The binder covered a largely helical surface on the DUF1492 domain-containing protein from Eubacteriales, where a stretch of hydrophobic side chains was flanked by charged ones. An 89-residue minibinder, it laid its first helix along this surface, with its third alongside. Nothing was measured experimentally; all structures and effects on binding were model predictions.

Target sequence: MESAILDIIELENEISKDVVELVALKKEIVEVIKQVGNTEYQTLLEERYLCFITWEQIAVDMGYELRYIHKLHGKALEEVKVPASYEGGHEMT

Starting binder, the initial lead: ESEERSLASKARRYFQMFQLKWLMKALRKLIKKGLISDEELEELLRLIEEALRALEEDDDADEDADKKWSKAFNKILKIIRKIKKKKKQ

Predicted structure:
Amino acid sequence: MESAILDIIELENEISKDVVELVALKKEIVEVIKQVGNTEYQTLLEERYLCFITWEQIAVDMGYELRYIHKLHGKALEEVKVPASYEGGHEMT
Amino acid sequence: ESEERSLASKARRYFQMFQLKWLMKALRKLIKKGLISDEELEELLRLIEEALRALEEDDDADEDADKKWSKAFNKILKIIRKIKKKKKQ
Repeated sequence: MESAILDIIELENEISKDVVELVALKKEIVEVIKQVGNTEYQTLLEERYLCFITWEQIAVDMGYELRYIHKLHGKALEEVKVPASYEGGHEMT
Repeated sequence: ESEERSLASKARRYFQMFQLKWLMKALRKLIKKGLISDEELEELLRLIEEALRALEEDDDADEDADKKWSKAFNKILKIIRKIKKKKKQ
């Protein structure tokens, strides 16, 4: 099975110089998702944003209709506490 | 609905910025290896600009913004996969 996840993992393994930076970014994202209290929201956010899975495949994986996955996504995002560094660190330059 | 959409939009953009940063590092490696043709690079840059515009849209709870992001991002991933297959052949 050729999936976008496998290709992304292989590319990450080929990006040796940037690995330190990617590990730091991944750790930050993992901690942000971990603070979401709902396990189902965590699963959705992990599949979408850490595993790069399409919405159609997430619907299959979780056993929901695509319309409900989008509703669940919106609710999951509402529980996310975005780090203050992101909100203040990106000025329009 | 309006404040919660704004918070959801910030979270979506935060996660999509992470995905874009990861993608840019993957592309940087392919460029350094000389594996991207001028035509592929031009298409990738256009798609990256599309993704950035979708990331910046304020219509946050709107599936249209996420759809635009997904469309551009998935096309970029497909191009990267094709480049990797050429390398393996």

Each design was made from the current lead and compared with it. Mutations always refer to the binder.

In the first design, p.Lys10Ala with p.Phe15Tyr pushed predicted binding sharply downward. Lys10 had touched target Val82, while Phe15 sat among target Ile29, Val32, Ile33, Leu45, Tyr49, Leu77 and Val80. The variant could not be placed reliably. A hydroxyl may have suited that greasy pocket poorly, although the mutations were not separated.

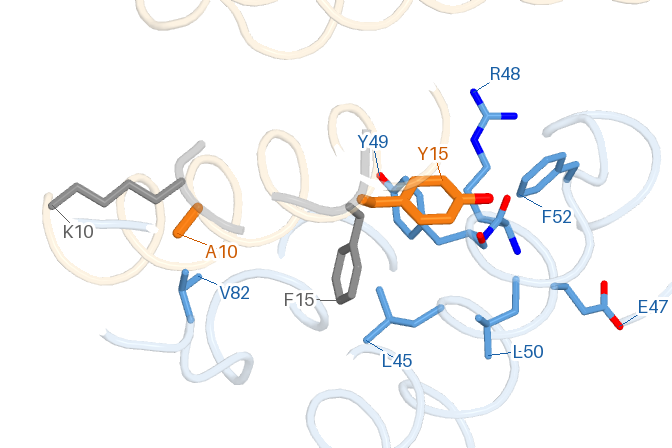
Mutations p.Phe15Tyr and p.Lys10Ala overlaid on the earlier pose near target Leu45, Tyr49 and Val82, with old side chains gray, new ones orange and target residues blue. Here and below, any dashes link polar atoms that lie close in one sampled model; the description keeps to bonds found in a majority of the models.

The pairing of p.Phe15Glu and p.Asp66Leu was scored as a large predicted loss, and its placement was uncertain. Asp66, on the third helix, had hydrogen-bonded to target Trp55. Leucine could not do so, and burying a carboxylate in the Phe15 pocket was probably costly.

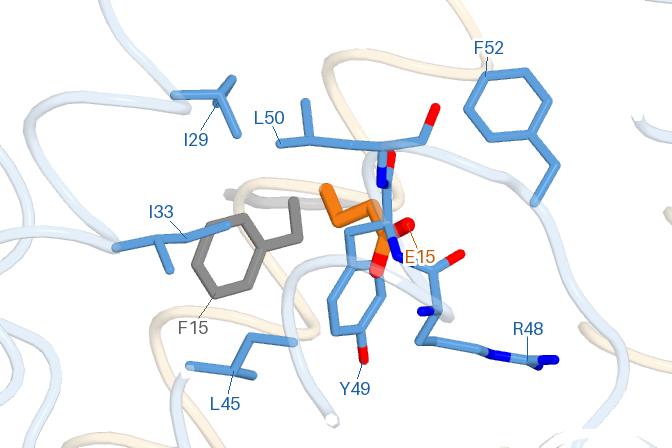
Mutation p.Phe15Glu overlaid on the earlier pose near target Ile29, Leu45 and Tyr49.

Checked in silico, p.Arg12Ser with p.Tyr14Leu looked like a severe downgrade, with no dependable binding mode. Arg12 had rested against target Leu77. Tyr14 had hydrogen-bonded to target Glu28 and lain among Ile29, Val32, Val82, Pro83 and Tyr86. Both replacements plausibly left surface uncovered.

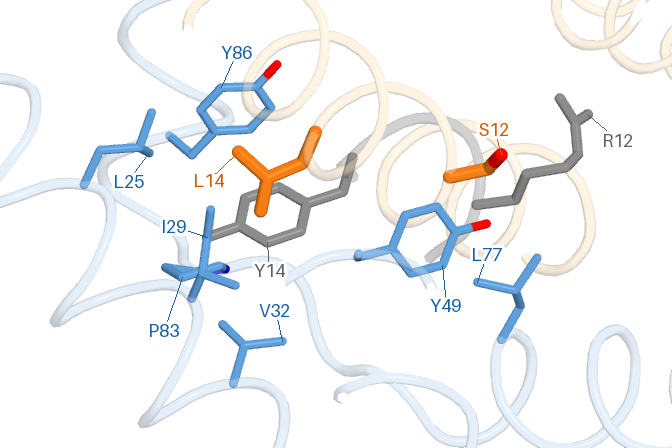
Mutations p.Tyr14Leu and p.Arg12Ser near target Ile29, Leu77 and Tyr86.

The computed affinity of the p.Phe15Val variant fell far below that of the current lead, and the model found no convincing arrangement. This lone mutation suggested that hydrophobicity was insufficient: valine presumably could not fill the space occupied by the ring.

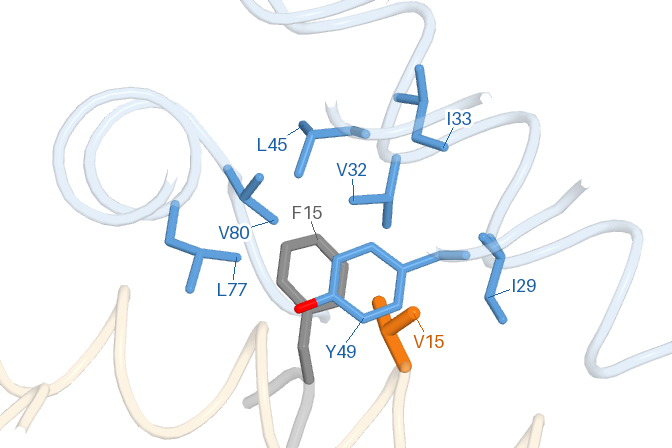
Mutation p.Phe15Val among target Ile29, Ile33, Leu45 and Tyr49.

With p.Tyr14Leu and p.Leu77Lys, the binder was expected to bind less readily. Leu14 retained only target Ile29 and Tyr86, and the pose shifted. Binder position 77, previously without a steady partner, hydrogen-bonded to the backbone of target Phe52, apparently without making up the deficit.

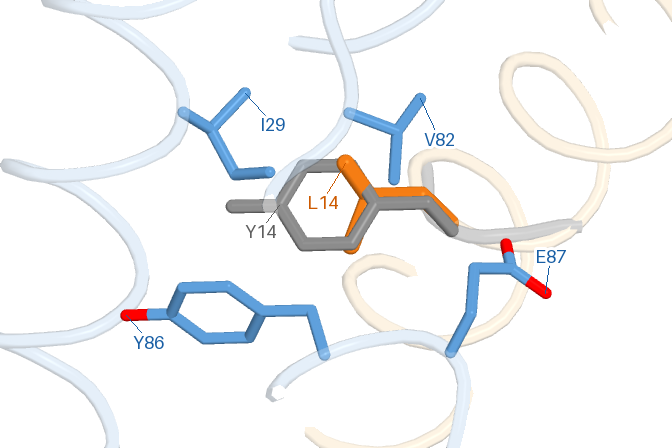
Mutation p.Tyr14Leu near target Ile29 and Tyr86, with the old binder overlaid on the new pose.

According to the model, binding after p.Phe15Arg and p.Lys21Leu moved steeply downward, and no trustworthy pose emerged. Lys21 had touched target Leu25. The likelier cause was the charge introduced into the hydrophobic Phe15 pocket, although this was not isolated.

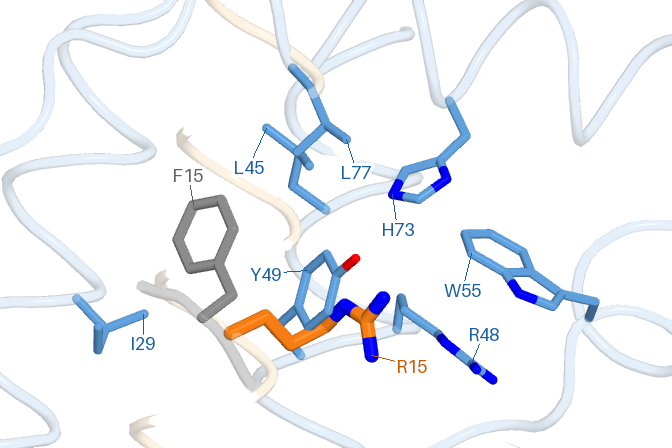
Mutation p.Phe15Arg overlaid on the earlier pose near target Leu45, Tyr49 and Leu77.

On its own, p.Lys25Val pushed predicted binding upward, and this design became the current lead. Valine gave up the salt bridge to target Glu21 but kept contact with Asp18 and Leu22. A compact hydrophobic group may have suited target Leu22 better than a flexible, charged one.

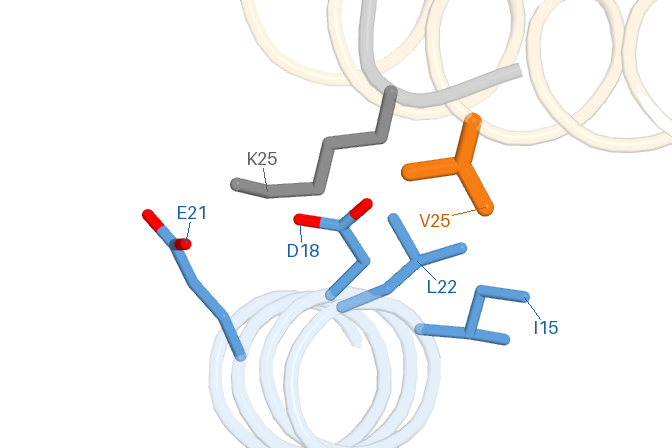
Mutation p.Lys25Val near target Asp18, Glu21 and Leu22.

For p.Arg13Gln with p.Phe18Met, the computed verdict was a heavy loss. Position 13 only grazed target Tyr86 in either form. Phe18 had contacted target Leu25, Lys26, Ile29, Leu50 and Phe52, whereas methionine reached Leu25, Glu28 and Ile29. Losing the ring's reach toward Phe52 seemed the more probable cause.

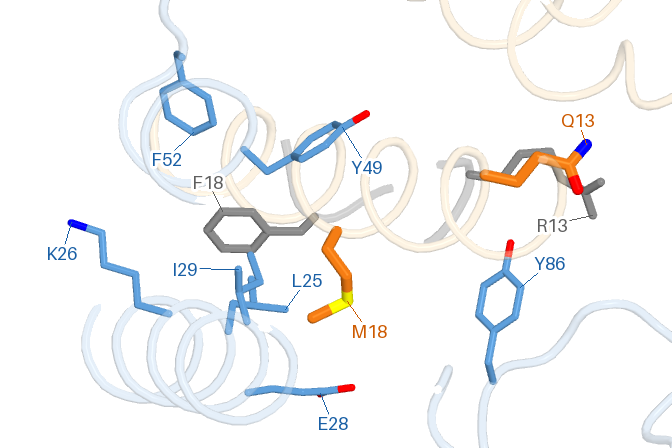
Mutations p.Phe18Met and p.Arg13Gln near target Leu25, Ile29, Phe52 and Tyr86.

When modelled, p.Tyr14Leu with p.Phe15Trp appeared to be a major downgrade, and the binder's position was unresolved. Tryptophan may have overfilled the pocket lined by target Ile29, Ile33 and Tyr49, but Leu14 had already featured in weaker designs.

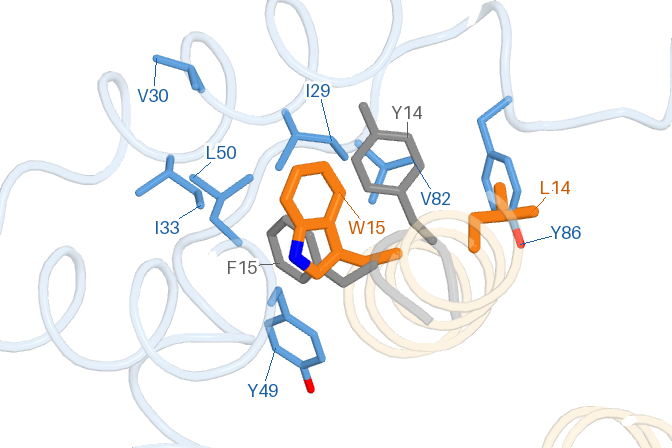
Mutations p.Phe15Trp and p.Tyr14Leu overlaid on the earlier pose near target Ile29, Tyr49 and Tyr86.

In silico, the affinity of the p.Arg12Lys and p.Tyr14Phe variant declined greatly. Lys12 still met target Leu77, and Phe14 kept the tyrosine's nonpolar contacts but lacked its hydrogen bond to target Glu28. Bonds from binder Asp66 and Ser70 to target Trp55 and Arg48 also disappeared. The hydroxyl may therefore have helped to seat the binder, though an effect of Lys12 could not be excluded.

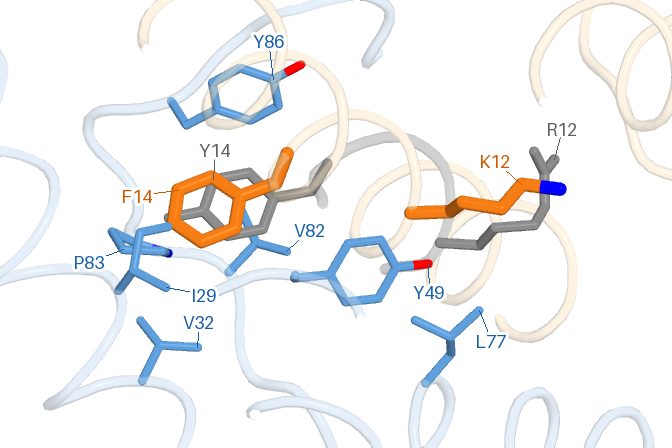
Mutations p.Tyr14Phe and p.Arg12Lys near target Ile29, Leu77 and Tyr86.

Carrying p.Asp66Tyr, the binder was predicted to engage the target less readily. Tyrosine exchanged the hydrogen bond to target Trp55 for bonds to Arg48 and Tyr49, and lay against Trp55 and His73. These contacts did not explain the decline.

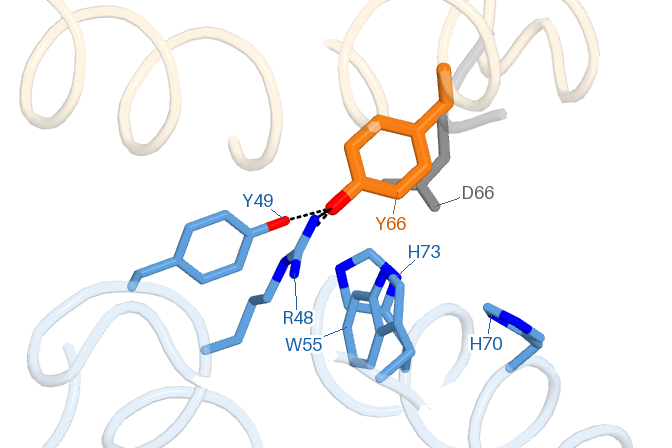
Mutation p.Asp66Tyr near target Arg48, Tyr49, Trp55 and His73.

Modelled binding after p.Phe18Leu moved downward relative to the current lead. Leucine touched only target Glu28 and Ile29, relinquishing Leu25, Lys26, Leu50 and Phe52. Together with the methionine design, this suggested that the site needed a broad aromatic face.

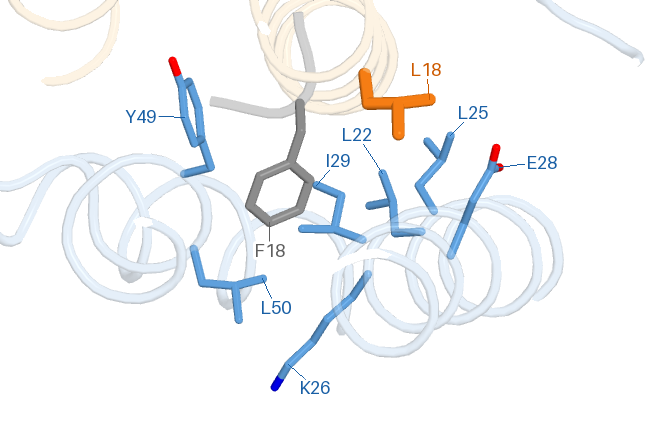
Mutation p.Phe18Leu near target Leu25, Glu28 and Ile29.

Together, p.Lys32Tyr and p.Asn74Asp raised predicted binding, and both were carried forward. Lys32 had met only target Ile15; tyrosine also covered Ile8 and Leu11 and hydrogen-bonded to Glu12. On the third helix, Asn74 had merely brushed target Thr54, whereas aspartate settled against it and formed a salt bridge with Arg48, despite nearby Glu56. Either mutation could have supplied the gain.

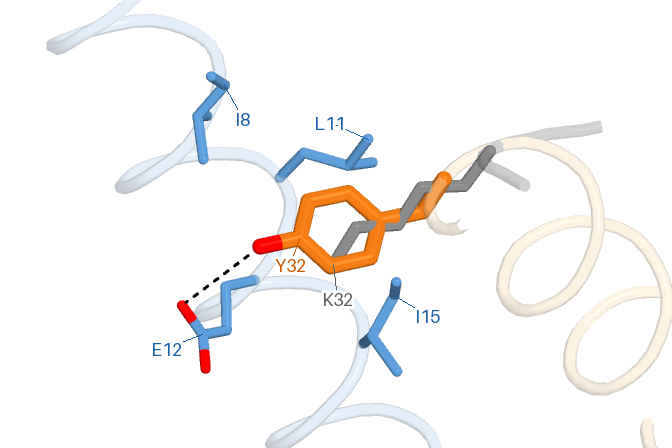
Mutation p.Lys32Tyr near target Ile8, Leu11, Glu12 and Ile15.

The combination of p.Phe18Trp and p.Arg28Lys was scored as a predicted gain and became the current lead. Tryptophan preserved the ring's contacts, while its indole hydrogen-bonded to the backbone of target Tyr49. Lys28 kept the salt bridges to target Glu14 and Asp18 and added contact with Leu11 and Ile15. Their separate contributions were unknown.

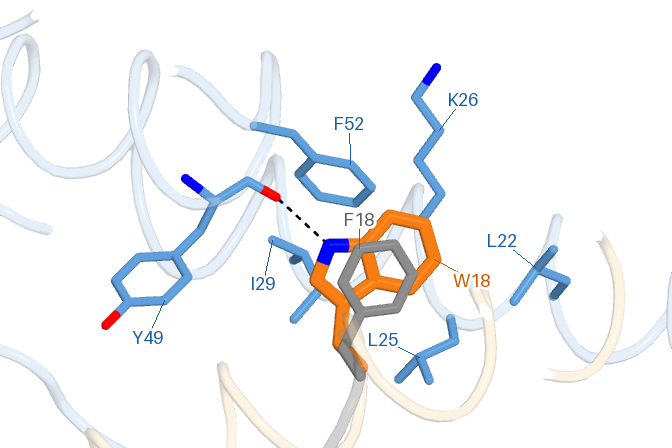
Mutation p.Phe18Trp near target Leu25, Ile29, Tyr49 and Phe52.

Examined computationally, p.Trp69Glu looked like a large downgrade. Trp69 had scarcely reached target Arg48, whereas glutamate formed a salt bridge with it and hydrogen-bonded to Trp55. However, binder Gln19 lost its hold on target Arg48 and Phe52, and binder Asp66 switched its bond from target Trp55 to His70. The tryptophan may have supported the binder's own helical packing.

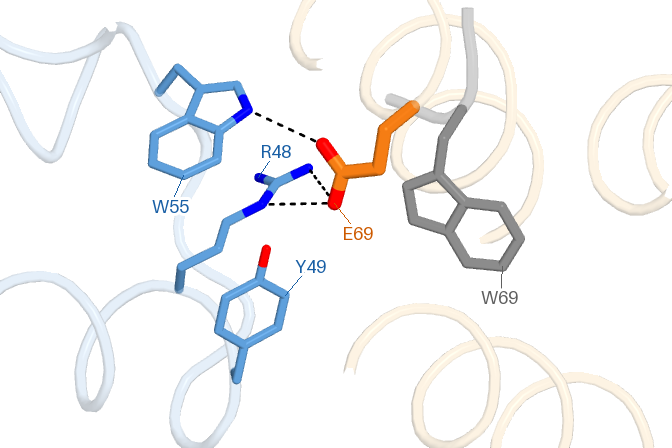
Mutation p.Trp69Glu near target Arg48, Tyr49 and Trp55.

With p.Glu4Pro and p.Trp18Phe, computed affinity was on par with the current lead, which was retained. Pro4 skimmed target Glu78, where Glu4 had no steady contact. Phe18 kept the same packing without the bond to target Tyr49, suggesting that the ring mattered more than this bond.

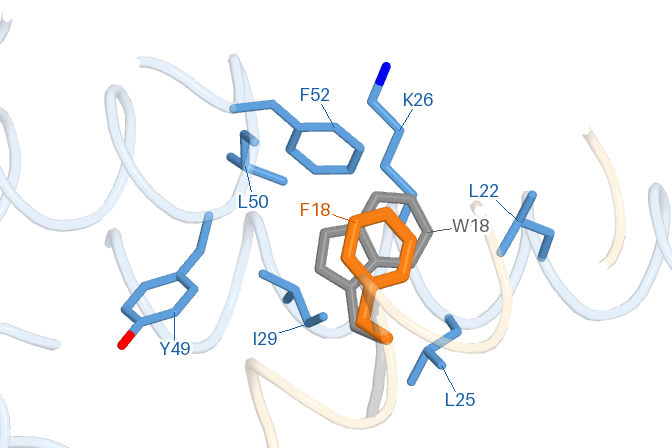
Mutation p.Trp18Phe near target Leu25, Ile29, Tyr49 and Phe52.

After p.Lys10Leu, the binder was expected to bind much as before, and the mutation was not kept. Leucine extended the contact with target Val82 to Tyr86 and His90, while binder Lys28 lost target Leu11. Extra contact at this edge evidently offered little net benefit.

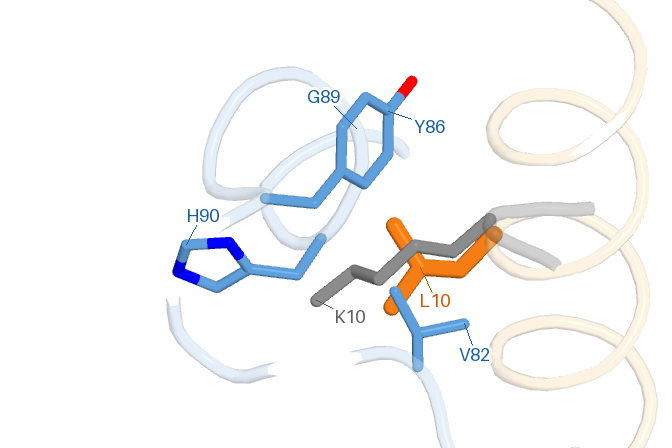
Mutation p.Lys10Leu near target Val82, Tyr86 and His90.

Per the model, p.Gln19Met with p.Asp66Leu moved binding neither up nor down, leaving the lead unchanged. Methionine stayed against target Tyr49 and Phe52 but lost the bond to the Arg48 backbone. Leu66 lost Trp55 and only brushed His73. These polar links seemed dispensable here, although a new salt bridge from binder Lys10 to target Glu87 may have compensated.

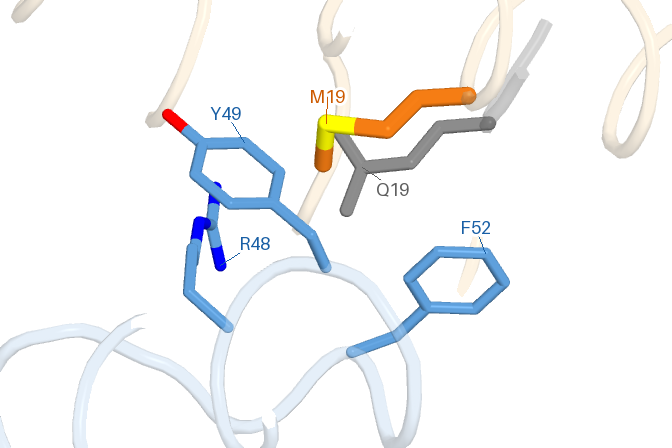
Mutation p.Gln19Met near target Arg48, Tyr49 and Phe52.

The best design overall carried p.Phe18Trp, p.Lys25Val, p.Arg28Lys, p.Lys32Tyr and p.Asn74Asp. It was predicted to bind far better than the starting design, with a confidently modelled interface.

Final sequence: ESEERSLASKARRYFQMWQLKWLMVALKKLIYKGLISDEELEELLRLIEEALRALEEDDDADEDADKKWSKAFDKILKIIRKIKKKKKQ

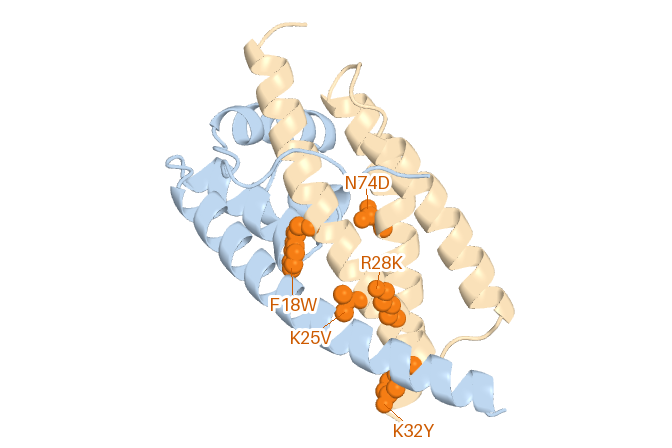
The final complex, with the target pale blue, the binder pale orange and side chains differing from the start as orange spheres.

The predictions favored an aromatic core on the binder's first helix: phenylalanine at 15 in the pocket around target Ile29 and Tyr49, tyrosine at 14 within reach of target Glu28, and phenylalanine or tryptophan at 18 between target Leu25 and Phe52. Further along, they favored valine over lysine at 25. On the evidence of paired mutations only, they also supported lysine at 28 beside target Glu14 and Asp18, tyrosine at 32 over target Ile8, Leu11 and Ile15, and aspartate at 74 opposite target Arg48.

Binder positions 4, 10 and 19 appeared more tolerant. The predictions argued against shrinking or charging position 15, removing the rings at 14 or 18, placing tyrosine at 66, or trading Trp69 for glutamate. Preserving the fit of the aromatic core seemed a better guide than simply adding hydrogen bonds or salt bridges.